The target is a helix-turn-helix transcriptional regulator from Pectobacteriaceae, possibly a single domain of the full protein.

Target sequence: MNGEICLFIERNLKCVGNVCFLYLMMSKTSKSQPHIISNYPEAWKHEYLRKNMYLSDPIISASLTRVTPFSWDDNDIIKFRVKNQEFFIFSVQHKISTGYTFVLHDHDNNVATLSIANHLDDASFENCIRNHLNDLQMLLVNVHEKMMAYQLVVIDKSKQSDNKRNTLLSSRETEVLSLVSRGRTYKEVSHILGISEVTVKFHINNSVRKLNVNNSRHAITKALELNLFASH

The starting design is a 78-residue minibinder: DDSDDSKEMFSDALDEARDEYEDLSDDDDDDDDDDSDDLYEEFEDYLQQNRNLMIKYGNFTEREIKYIFKFVVKAFVN

Predicted complex (target, then binder):
């Protein structure tokens, strides 16, 4: 699957010449590793993931607050890049120091980027990119759609193979989290459901753990994103 | 490891960056010397931090050293 998407990207980048690329997709709400499809040097990819450099990558940081594509040499981007000096030095070491990044924010709170690097230091690079902005933006959209479709297939197979237990949260956990999401205090929830406040906290803590988030507010946000309250 | 040659490459590149910074930031701002001195000190600190990182990781060409320092200049003169 990743090899097929990589070839798809390579074919659609012929219009800008022989360039290196990196597709990255990352959840804005979880701390899991990003999904990466790239023909960057293997040494770069290995170190980038090993050291979790996506957490401090100024190109990713800039992408979190933008919807328009940008050159890594734009003045506002240069200020991001120079302030993360260690990543900037790493970029120069691997000849991944100039390029252009396209951005997509999807409905599932992911950010996806397509970064295109001038690894061969071609003087015509910027003009080539600017002449194909629309096509390159749509390339990111199409790559991201393929990636999301793949993720849905993997998730469905996992649910089928594990068990037939219905949902990520139990009925009680869903009731508790739903009431809290509507503004009820734990004391009010305990009265409404006829359980102790300790039991309410127990269900909240289980929900936080099961949804793989850091606190109850994140659990509510995640449950809404996953439509876990749809029948409530 | 050519430490004398490396010192000369860094020294030359640093001097070029300082000259470029002064040329580009010498657009006759008012005589608010405190702000100008603070900006120059921050610029110099960034130059030295980048120099130290390049020495730590090693194997940078003269072209790469100048490129890195030029990025620092661009970041501070905008």
């Amino acid at each position: 699957m990743n090899g097929e998407i990589c070839l798809f990207i390579e074919r659609n980048l012929k219009c800008v010449g022989n360039v290196c690329f990196l597709y990255l997709m990352m959840s804005k709400t979880s701390k899991s590793q990003p999904h990466i499809i790239s023909n960057y040097p293997e040494a770069w990819k290995h170190e980038y993931l090993r050291k979790n450099m996506y957490l401090s990558d100024p190109i990713i940081s800039a992408s979190l607050t933008r919807v328009t594509p940008f050159s890594w040499d734009d003045n506002d981007i240069i200020k991001f890049r120079v302030k993360n000096q260690e990543f900037f030095i790493f970029s120069v070491q691997h000849k991944i120091s100039t390029g252009y990044t396209f951005v997509l924010h999807d409905h599932d709170n992911n950010v996806a980027t397509l970064s295109i690097a001038n690894h061969l230091d071609d003087a015509s690079f910027e003009n080539c990119i600017r002449n194909h902005l629309n096509d390159l933006q749509m390339l990111l959209v199409n790559v991201h759609e393929k990636m999301m479709a793949y993720q849905l297939v993997v998730i469905d197979k996992s649910k089928q193979s594990d068990n037939k237990r219905n949902t990520l949260l139990s009925s009680r956990e869903t009731e508790v989290l739903s009431l809290v999401s509507r503004g009820r205090t734990y004391k009010e929830v305990s009265h409404i459901l006829g359980i102790s406040e300790v039991t309410v906290k127990f269900h909240i803590n289980n929900s936080v753990r099961k949804l793989n988030v850091n606190n109850s507010r994140h659990a509510i946000t995640k449950a809404l994103e996953l439509n876990l309250f749809a029948s409530h | 490891d050519d430490s004398d040659d490396s010192k000369e490459m860094f020294s030359d590149a640093l001097d070029e960056a300082r000259d470029e910074y002064e040329d580009l930031s010498d657009d006759d701002d008012d005589d608010d010397d405190d702000d100008s001195d603070d900006l120059y000190e921050e610029f110099e600190d960034y130059l030295q931090q980048n120099r130290n990182l390049m020495i730590k990781y090693g194997n940078f060409t003269e072209r790469e050293i100048k490129y890195i320092f030029k990025f620092v200049v661009k970041a501070f003169v905008n």

The site is a largely helical stretch of the target, where nonpolar Ile78, Val82, Phe88, Ile89 and Val92 lie among polar residues such as Gln85, Glu86 and Gln93, near a loop bearing His119, Leu120 and Asp121. The binder faces it with helices 2 and 3.

All structures and outcomes here are computed predictions, not assay measurements. Each mutant is compared with the parent sequence, meaning the best design so far.

## Mutant 1

How does the binder fare with Lys7Leu, Tyr67Phe and Phe71Gln?

Result: It is superior by the score and becomes the parent sequence. Phe67 gives up tyrosine's hydrogen bond to the target's Ser97 backbone but still rests on Phe88, Val92, Ser97 and Thr98, so the hydroxyl seems dispensable. Gln71 keeps the target's Ile78 and Phe88 while losing Arg81, and position 7 stays off the interface. No single mutation can be credited.

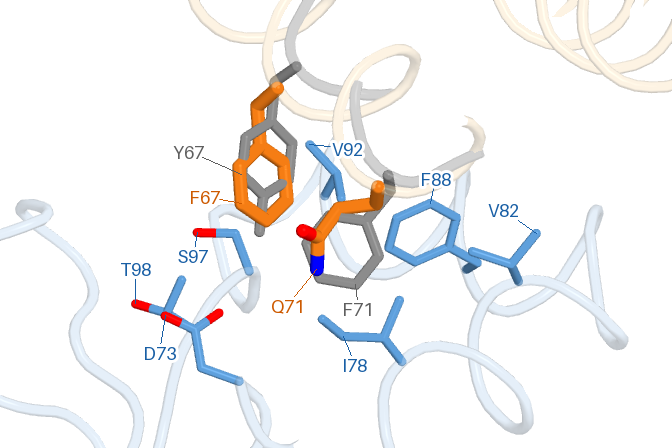
Tyr67Phe and Phe71Gln near target Ile78, Phe88, Val92 and Ser97, with old side chains gray, new ones orange and target residues blue. These views use one predicted model apiece and draw its polar contacts as dashes; the discussion ignores those that don't recur across predictions.

## Mutant 2

What follows from Tyr46Ala, Lys56Glu and Tyr57Gln in helix 2?

Result: The mutant is far inferior by the score. Ala46 cannot reach the target's Val82 and Gln85 as tyrosine does. Gln57 loses the hydrogen bonds to target Glu86 and Gln93, and Glu56 loses lysine's faint contact with Glu86, whose charge it now shares. Removing two broad rings probably leaves helix 2 poorly seated.

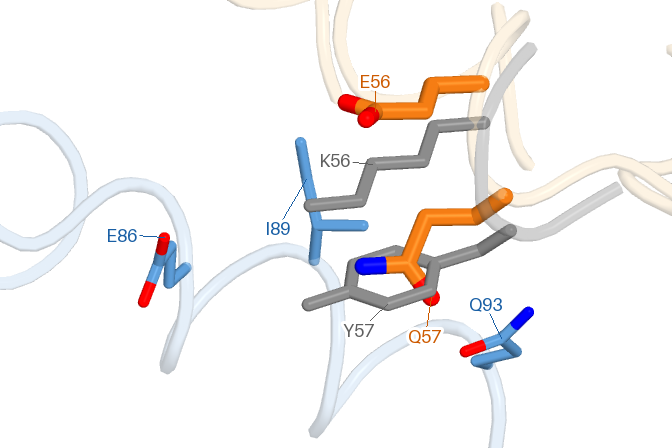
Tyr57Gln and Lys56Glu beside target Glu86, Ile89 and Gln93.

## Mutant 3

What do Arg63Glu, Ile68Arg and Lys74Arg do in helix 3?

Result: By the score this mutant is far inferior, and it has no reliable predicted pose. In the parent sequence, Arg63 forms a salt bridge with target Asp121, Ile68 sits on target Phe88, Ile89 and Val92, and Lys74 lies against target Ile78. Reversing one charge and pushing another into a nonpolar patch could each be costly.

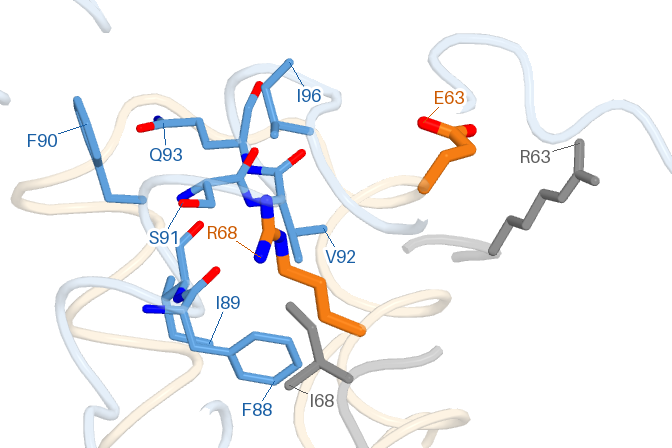
Ile68Arg and Arg63Glu laid onto the parent's pose, near target Phe88, Ile89 and Val92.

## Mutant 4

How do Tyr46Gly, Gln49Pro and Leu53Ile compare?

Result: They are far inferior by the score, leaving the binder's placement uncertain. All three original residues touch target Gln85, with Gln49 making a hydrogen bond. Glycine and proline both tend to destabilize helices, so helix 2 itself may suffer.

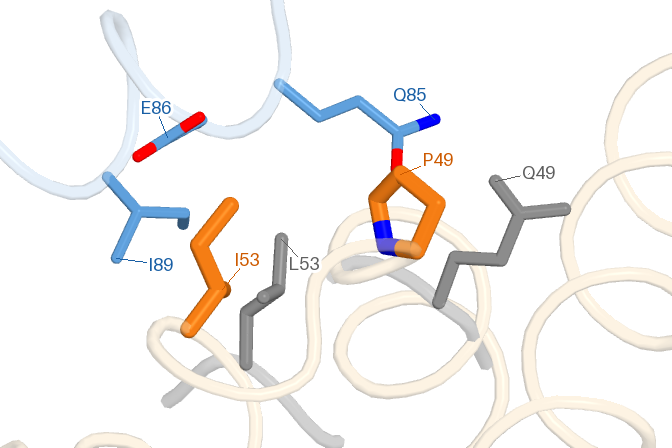
Leu53Ile and Gln49Pro by target Gln85, Glu86 and Ile89.

## Mutant 5

What happens with Tyr57Gln, Ile68Met and Val72Leu?

Result: The mutant is far inferior by the score. Leu72 meets target Val82 more fully than valine does, but Met68 no longer reaches target Val92. Gln57 again loses the hydrogen bond to target Glu86 and the packing on Ile89, suggesting that a polar tip cannot substitute for the whole tyrosine.

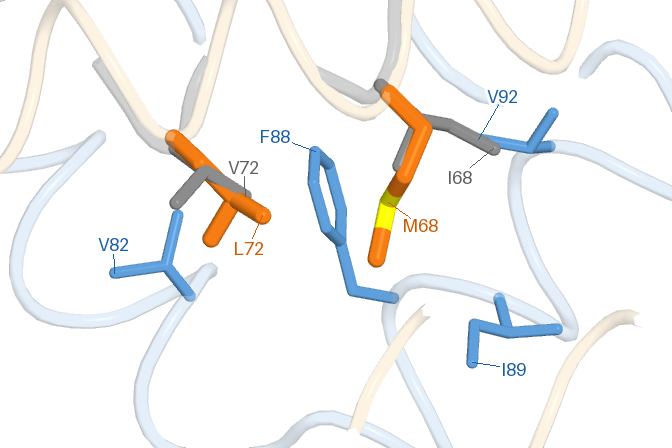
Ile68Met and Val72Leu facing target Val82, Phe88, Ile89 and Val92.

## Mutant 6

Where do Gln71Pro and Val72Ile lead?

Result: This pair is far inferior by the score, with no dependable pose. Gln71 had rested on target Ile78 and Phe88, while Val72 only grazed Val82. Proline lacks the backbone NH that a helix needs, making it the likelier cause.

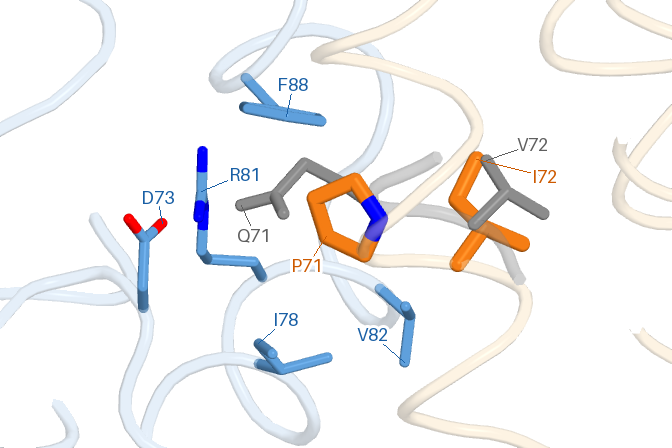
Gln71Pro and Val72Ile near target Ile78, Val82 and Phe88.

## Mutant 7

What is the effect of Phe60Gln, Ile68Tyr and Gln71Met?

Result: The mutant is far inferior by the score and cannot be placed with confidence. The parent's loop residue Phe60 covers target Ile89 and Gln93, and glutamine offers less nonpolar surface there. Tyrosine may also fit poorly where Ile68 nestles, beside the contact of Gln71 with target Phe88.

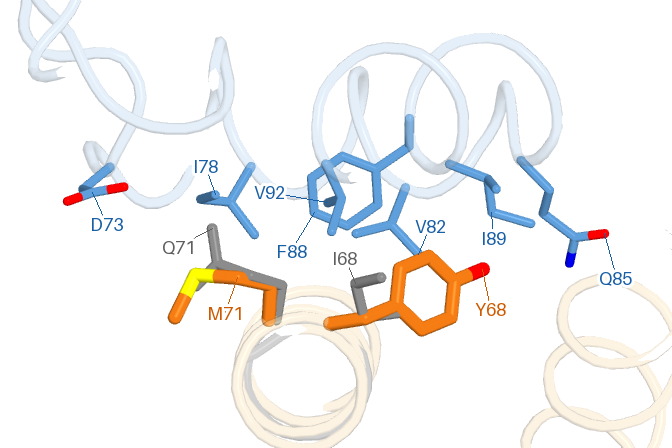
Ile68Tyr and Gln71Met by target Ile78, Phe88, Ile89 and Val92.

## Mutant 8

How does a binder carrying Phe67Val, Val72Ile and Lys74Arg perform?

Result: By the score it is far inferior. Val67 loses all of the ring's contacts with target Phe88, Val92, Ser97 and Thr98, presumably because it is too short. Arg74 adds hydrogen bonds to target Asn75 and the Asp73 backbone, and Ile72 brushes Val82 and Phe88, but these do not compensate.

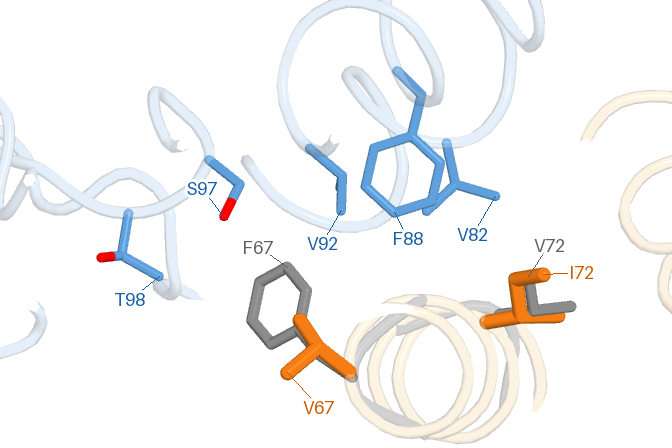
Phe67Val and Val72Ile near target Val82, Phe88, Val92 and Thr98.

## Mutant 9

What comes of Gln49Tyr, Phe67Leu and Gln71Glu?

Result: This combination is far inferior by the score, and no trustworthy pose emerges. It replaces the hydrogen-bond partner of target Gln85, removes the ring at 67, and puts a charge where Gln71 meets target Ile78 and Phe88. Any of these could contribute.

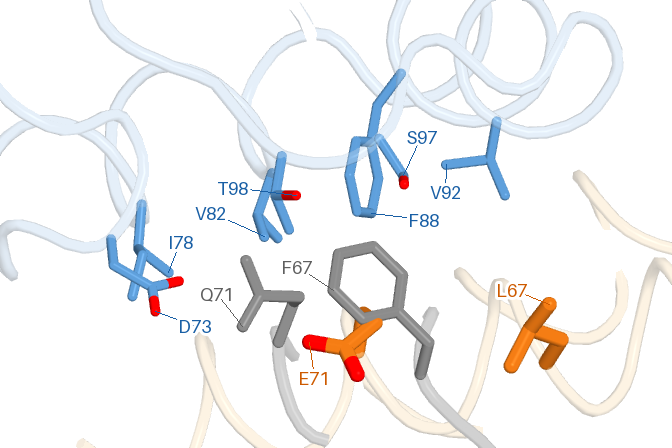
Phe67Leu and Gln71Glu laid onto the parent's pose, near target Ile78, Phe88 and Val92.

## Mutant 10

What do Met54Phe and Ile68Gln do together?

Result: The mutant is far inferior by the score, again without a settled pose. Both original residues touch target Ile89, and Ile68 also meets Phe88 and Val92. A polar amide is probably a poor match for that oily surface.

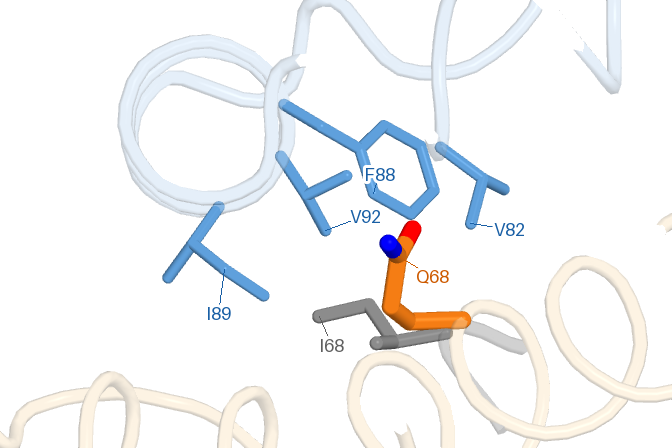
Ile68Gln laid onto the parent's pose, by target Phe88, Ile89 and Val92.

## Mutant 11

How do Asp2Ile and Leu14Met affect the design?

Result: The mutant is superior by the score and is the new parent sequence. Neither position touches the target, before or after. Elsewhere, the binder's Arg63 trades its salt bridge with target Asp121 for a hydrogen bond to the Leu120 backbone, Glu64 gains one to target His119, and Leu53 reaches target Glu86. The contacts do not show how such remote mutations cause this.

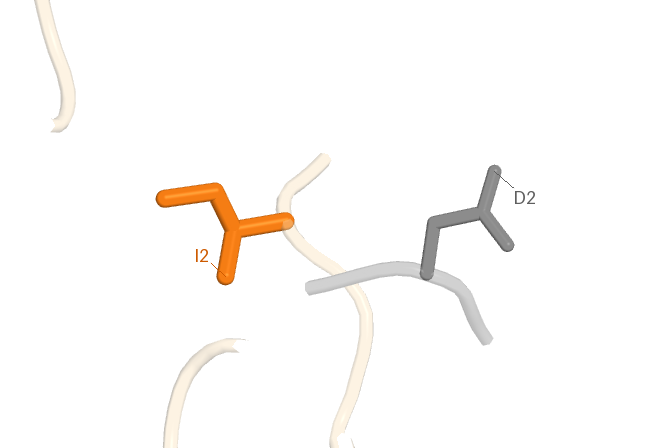
Asp2Ile, with the old binder laid onto the new pose and no target residue close enough to draw.

## Mutant 12

What changes with Asp5Glu, Arg18Ile and Ile65Val?

Result: It is inferior by the score. None of the three contacts the target, yet Arg63 returns to target Asp121 and the hydrogen bonds to target Leu120 and His119 disappear. Any effect is presumably indirect.

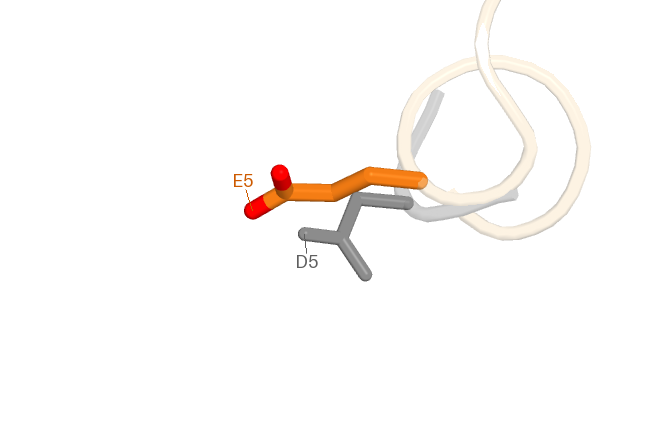
Asp5Glu, with no target residue close enough to draw.

## Mutant 13

How do Met9Lys, Asp26Lys and Asp33Glu turn out?

Result: The mutant is about level by the score, so the parent sequence stays. All three lie away from the interface. Arg63 loses its hydrogen bond to target Leu120 and Leu53 its contact with target Glu86, so neither appears decisive.

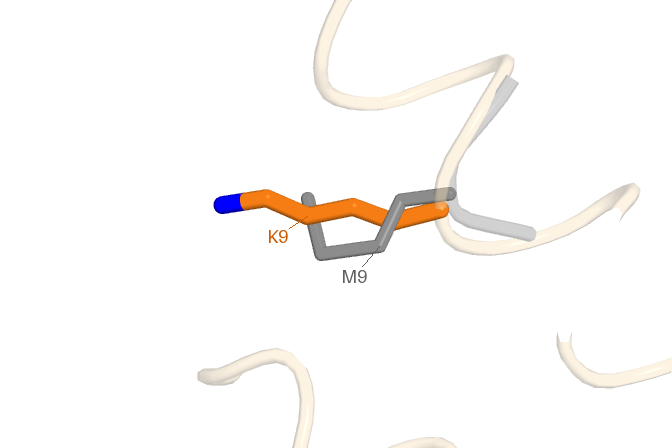
Met9Lys, with no target residue close enough to draw.

## Mutant 14

What results from Ile68Tyr, Gln71Met and Asn78Tyr?

Result: By the score, the mutant is far inferior. Met71 adds a contact with target Ile78, but Tyr68 misses target Val92, and the binder's Tyr78 loses asparagine's hydrogen bond to target Asn75. As with methionine, a larger residue at 68 covers less of the patch, suggesting that shape matters.

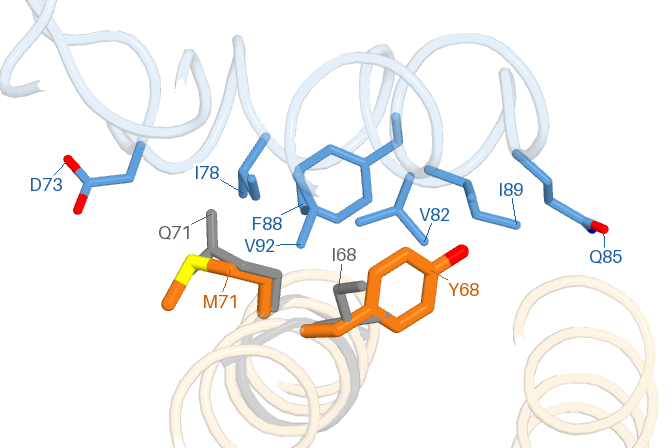
Gln71Met and Ile68Tyr near target Ile78, Phe88, Ile89 and Val92.

## Mutant 15

How does helix 2 respond to Tyr46Pro and Gln49Glu?

Result: The mutant is far inferior by the score, and its pose is unreliable. Tyr46 had spanned target Val82, Lys83 and Gln85. Proline removes that ring and may distort the helix, while glutamate cannot donate a hydrogen bond to Gln85 as glutamine can.

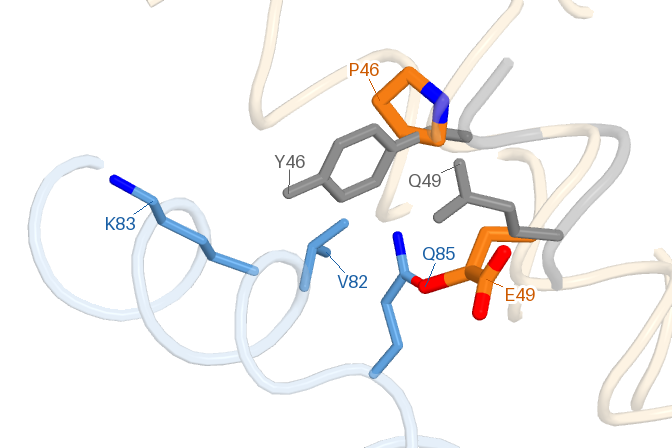
Tyr46Pro and Gln49Glu beside target Val82, Lys83 and Gln85.

## Mutant 16

What is the outcome of Met54Phe with Val72Ala?

Result: It is inferior by the score. Phe54 still meets target Ile89 and Ala72 still grazes Val82, though the binder's hydrogen bonds from Gln49 to Gln85 and Arg63 to Leu120 are lost. Since a pose survives with Phe54, Ile68Gln is the likelier cause of mutant 10's result.

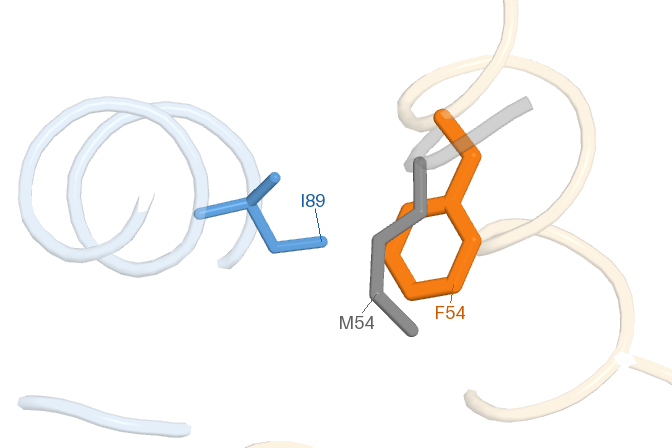
Met54Phe against target Ile89.

## Mutant 17

What do Phe10Val and Leu47Gly bring?

Result: The mutant is far inferior by the score. Neither position touches the target, but the binder's Leu53, Met54 and Tyr57 lose contacts with target Glu86, Ile89 and Gln93, respectively. Smaller side chains and a flexible glycine may weaken the fold that supports helix 2.

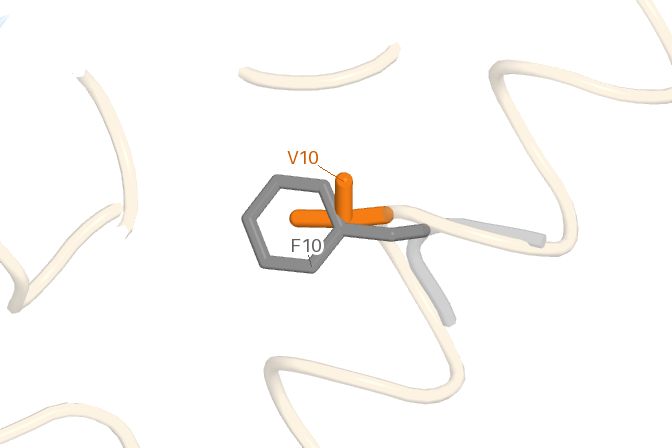
Phe10Val, with no target residue close enough to draw.

## The final design

The best design is mutant 11, which carries Asp2Ile, Lys7Leu, Leu14Met, Tyr67Phe and Phe71Gln. It is superior to the start by the score, and its interface is predicted with confidence.

Final sequence: DISDDSLEMFSDAMDEARDEYEDLSDDDDDDDDDDSDDLYEEFEDYLQQNRNLMIKYGNFTEREIKFIFKQVVKAFVN

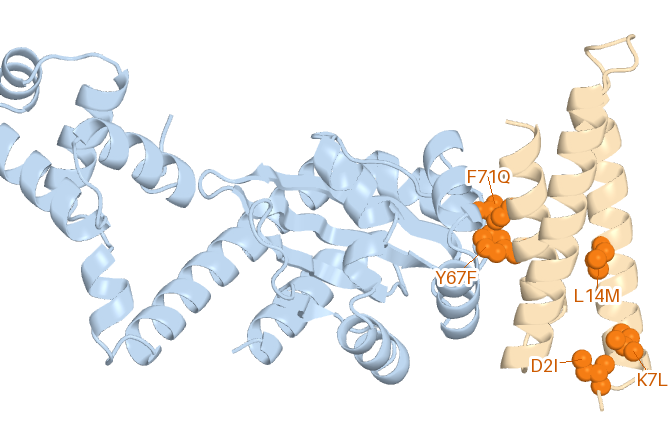
The final complex, with the target pale blue, the binder pale orange and side chains that differ from the start as orange spheres.

## What this target wants

Because mutations came in groups, preferences at single positions are inferences. The predictions favor nonpolar cover of the target's Phe88, Ile89 and Val92, supplied by an aromatic ring at binder position 67 and a compact, branched isoleucine at 68, with Leu53, Met54 and Phe60 around them.

On helix 2, they favor tyrosines at 46 and 57, the first lying over target Val82 and the second hydrogen-bonding to Glu86, with Gln49 paired to target Gln85. At the edges, the best design uses polar residues: Arg63 and Glu64 toward target Leu120, His119 and Lys95, Lys74 toward target Asp73, and Asn78 toward target Asn75. Position 71 accepts glutamine.

The predictions argue against shrinking the interface rings, putting charged, polar or bulkier residues at 68, and placing proline or glycine in the contact helices. They also favor keeping the binder's Phe10 and Leu47, which may support the interface without touching the target.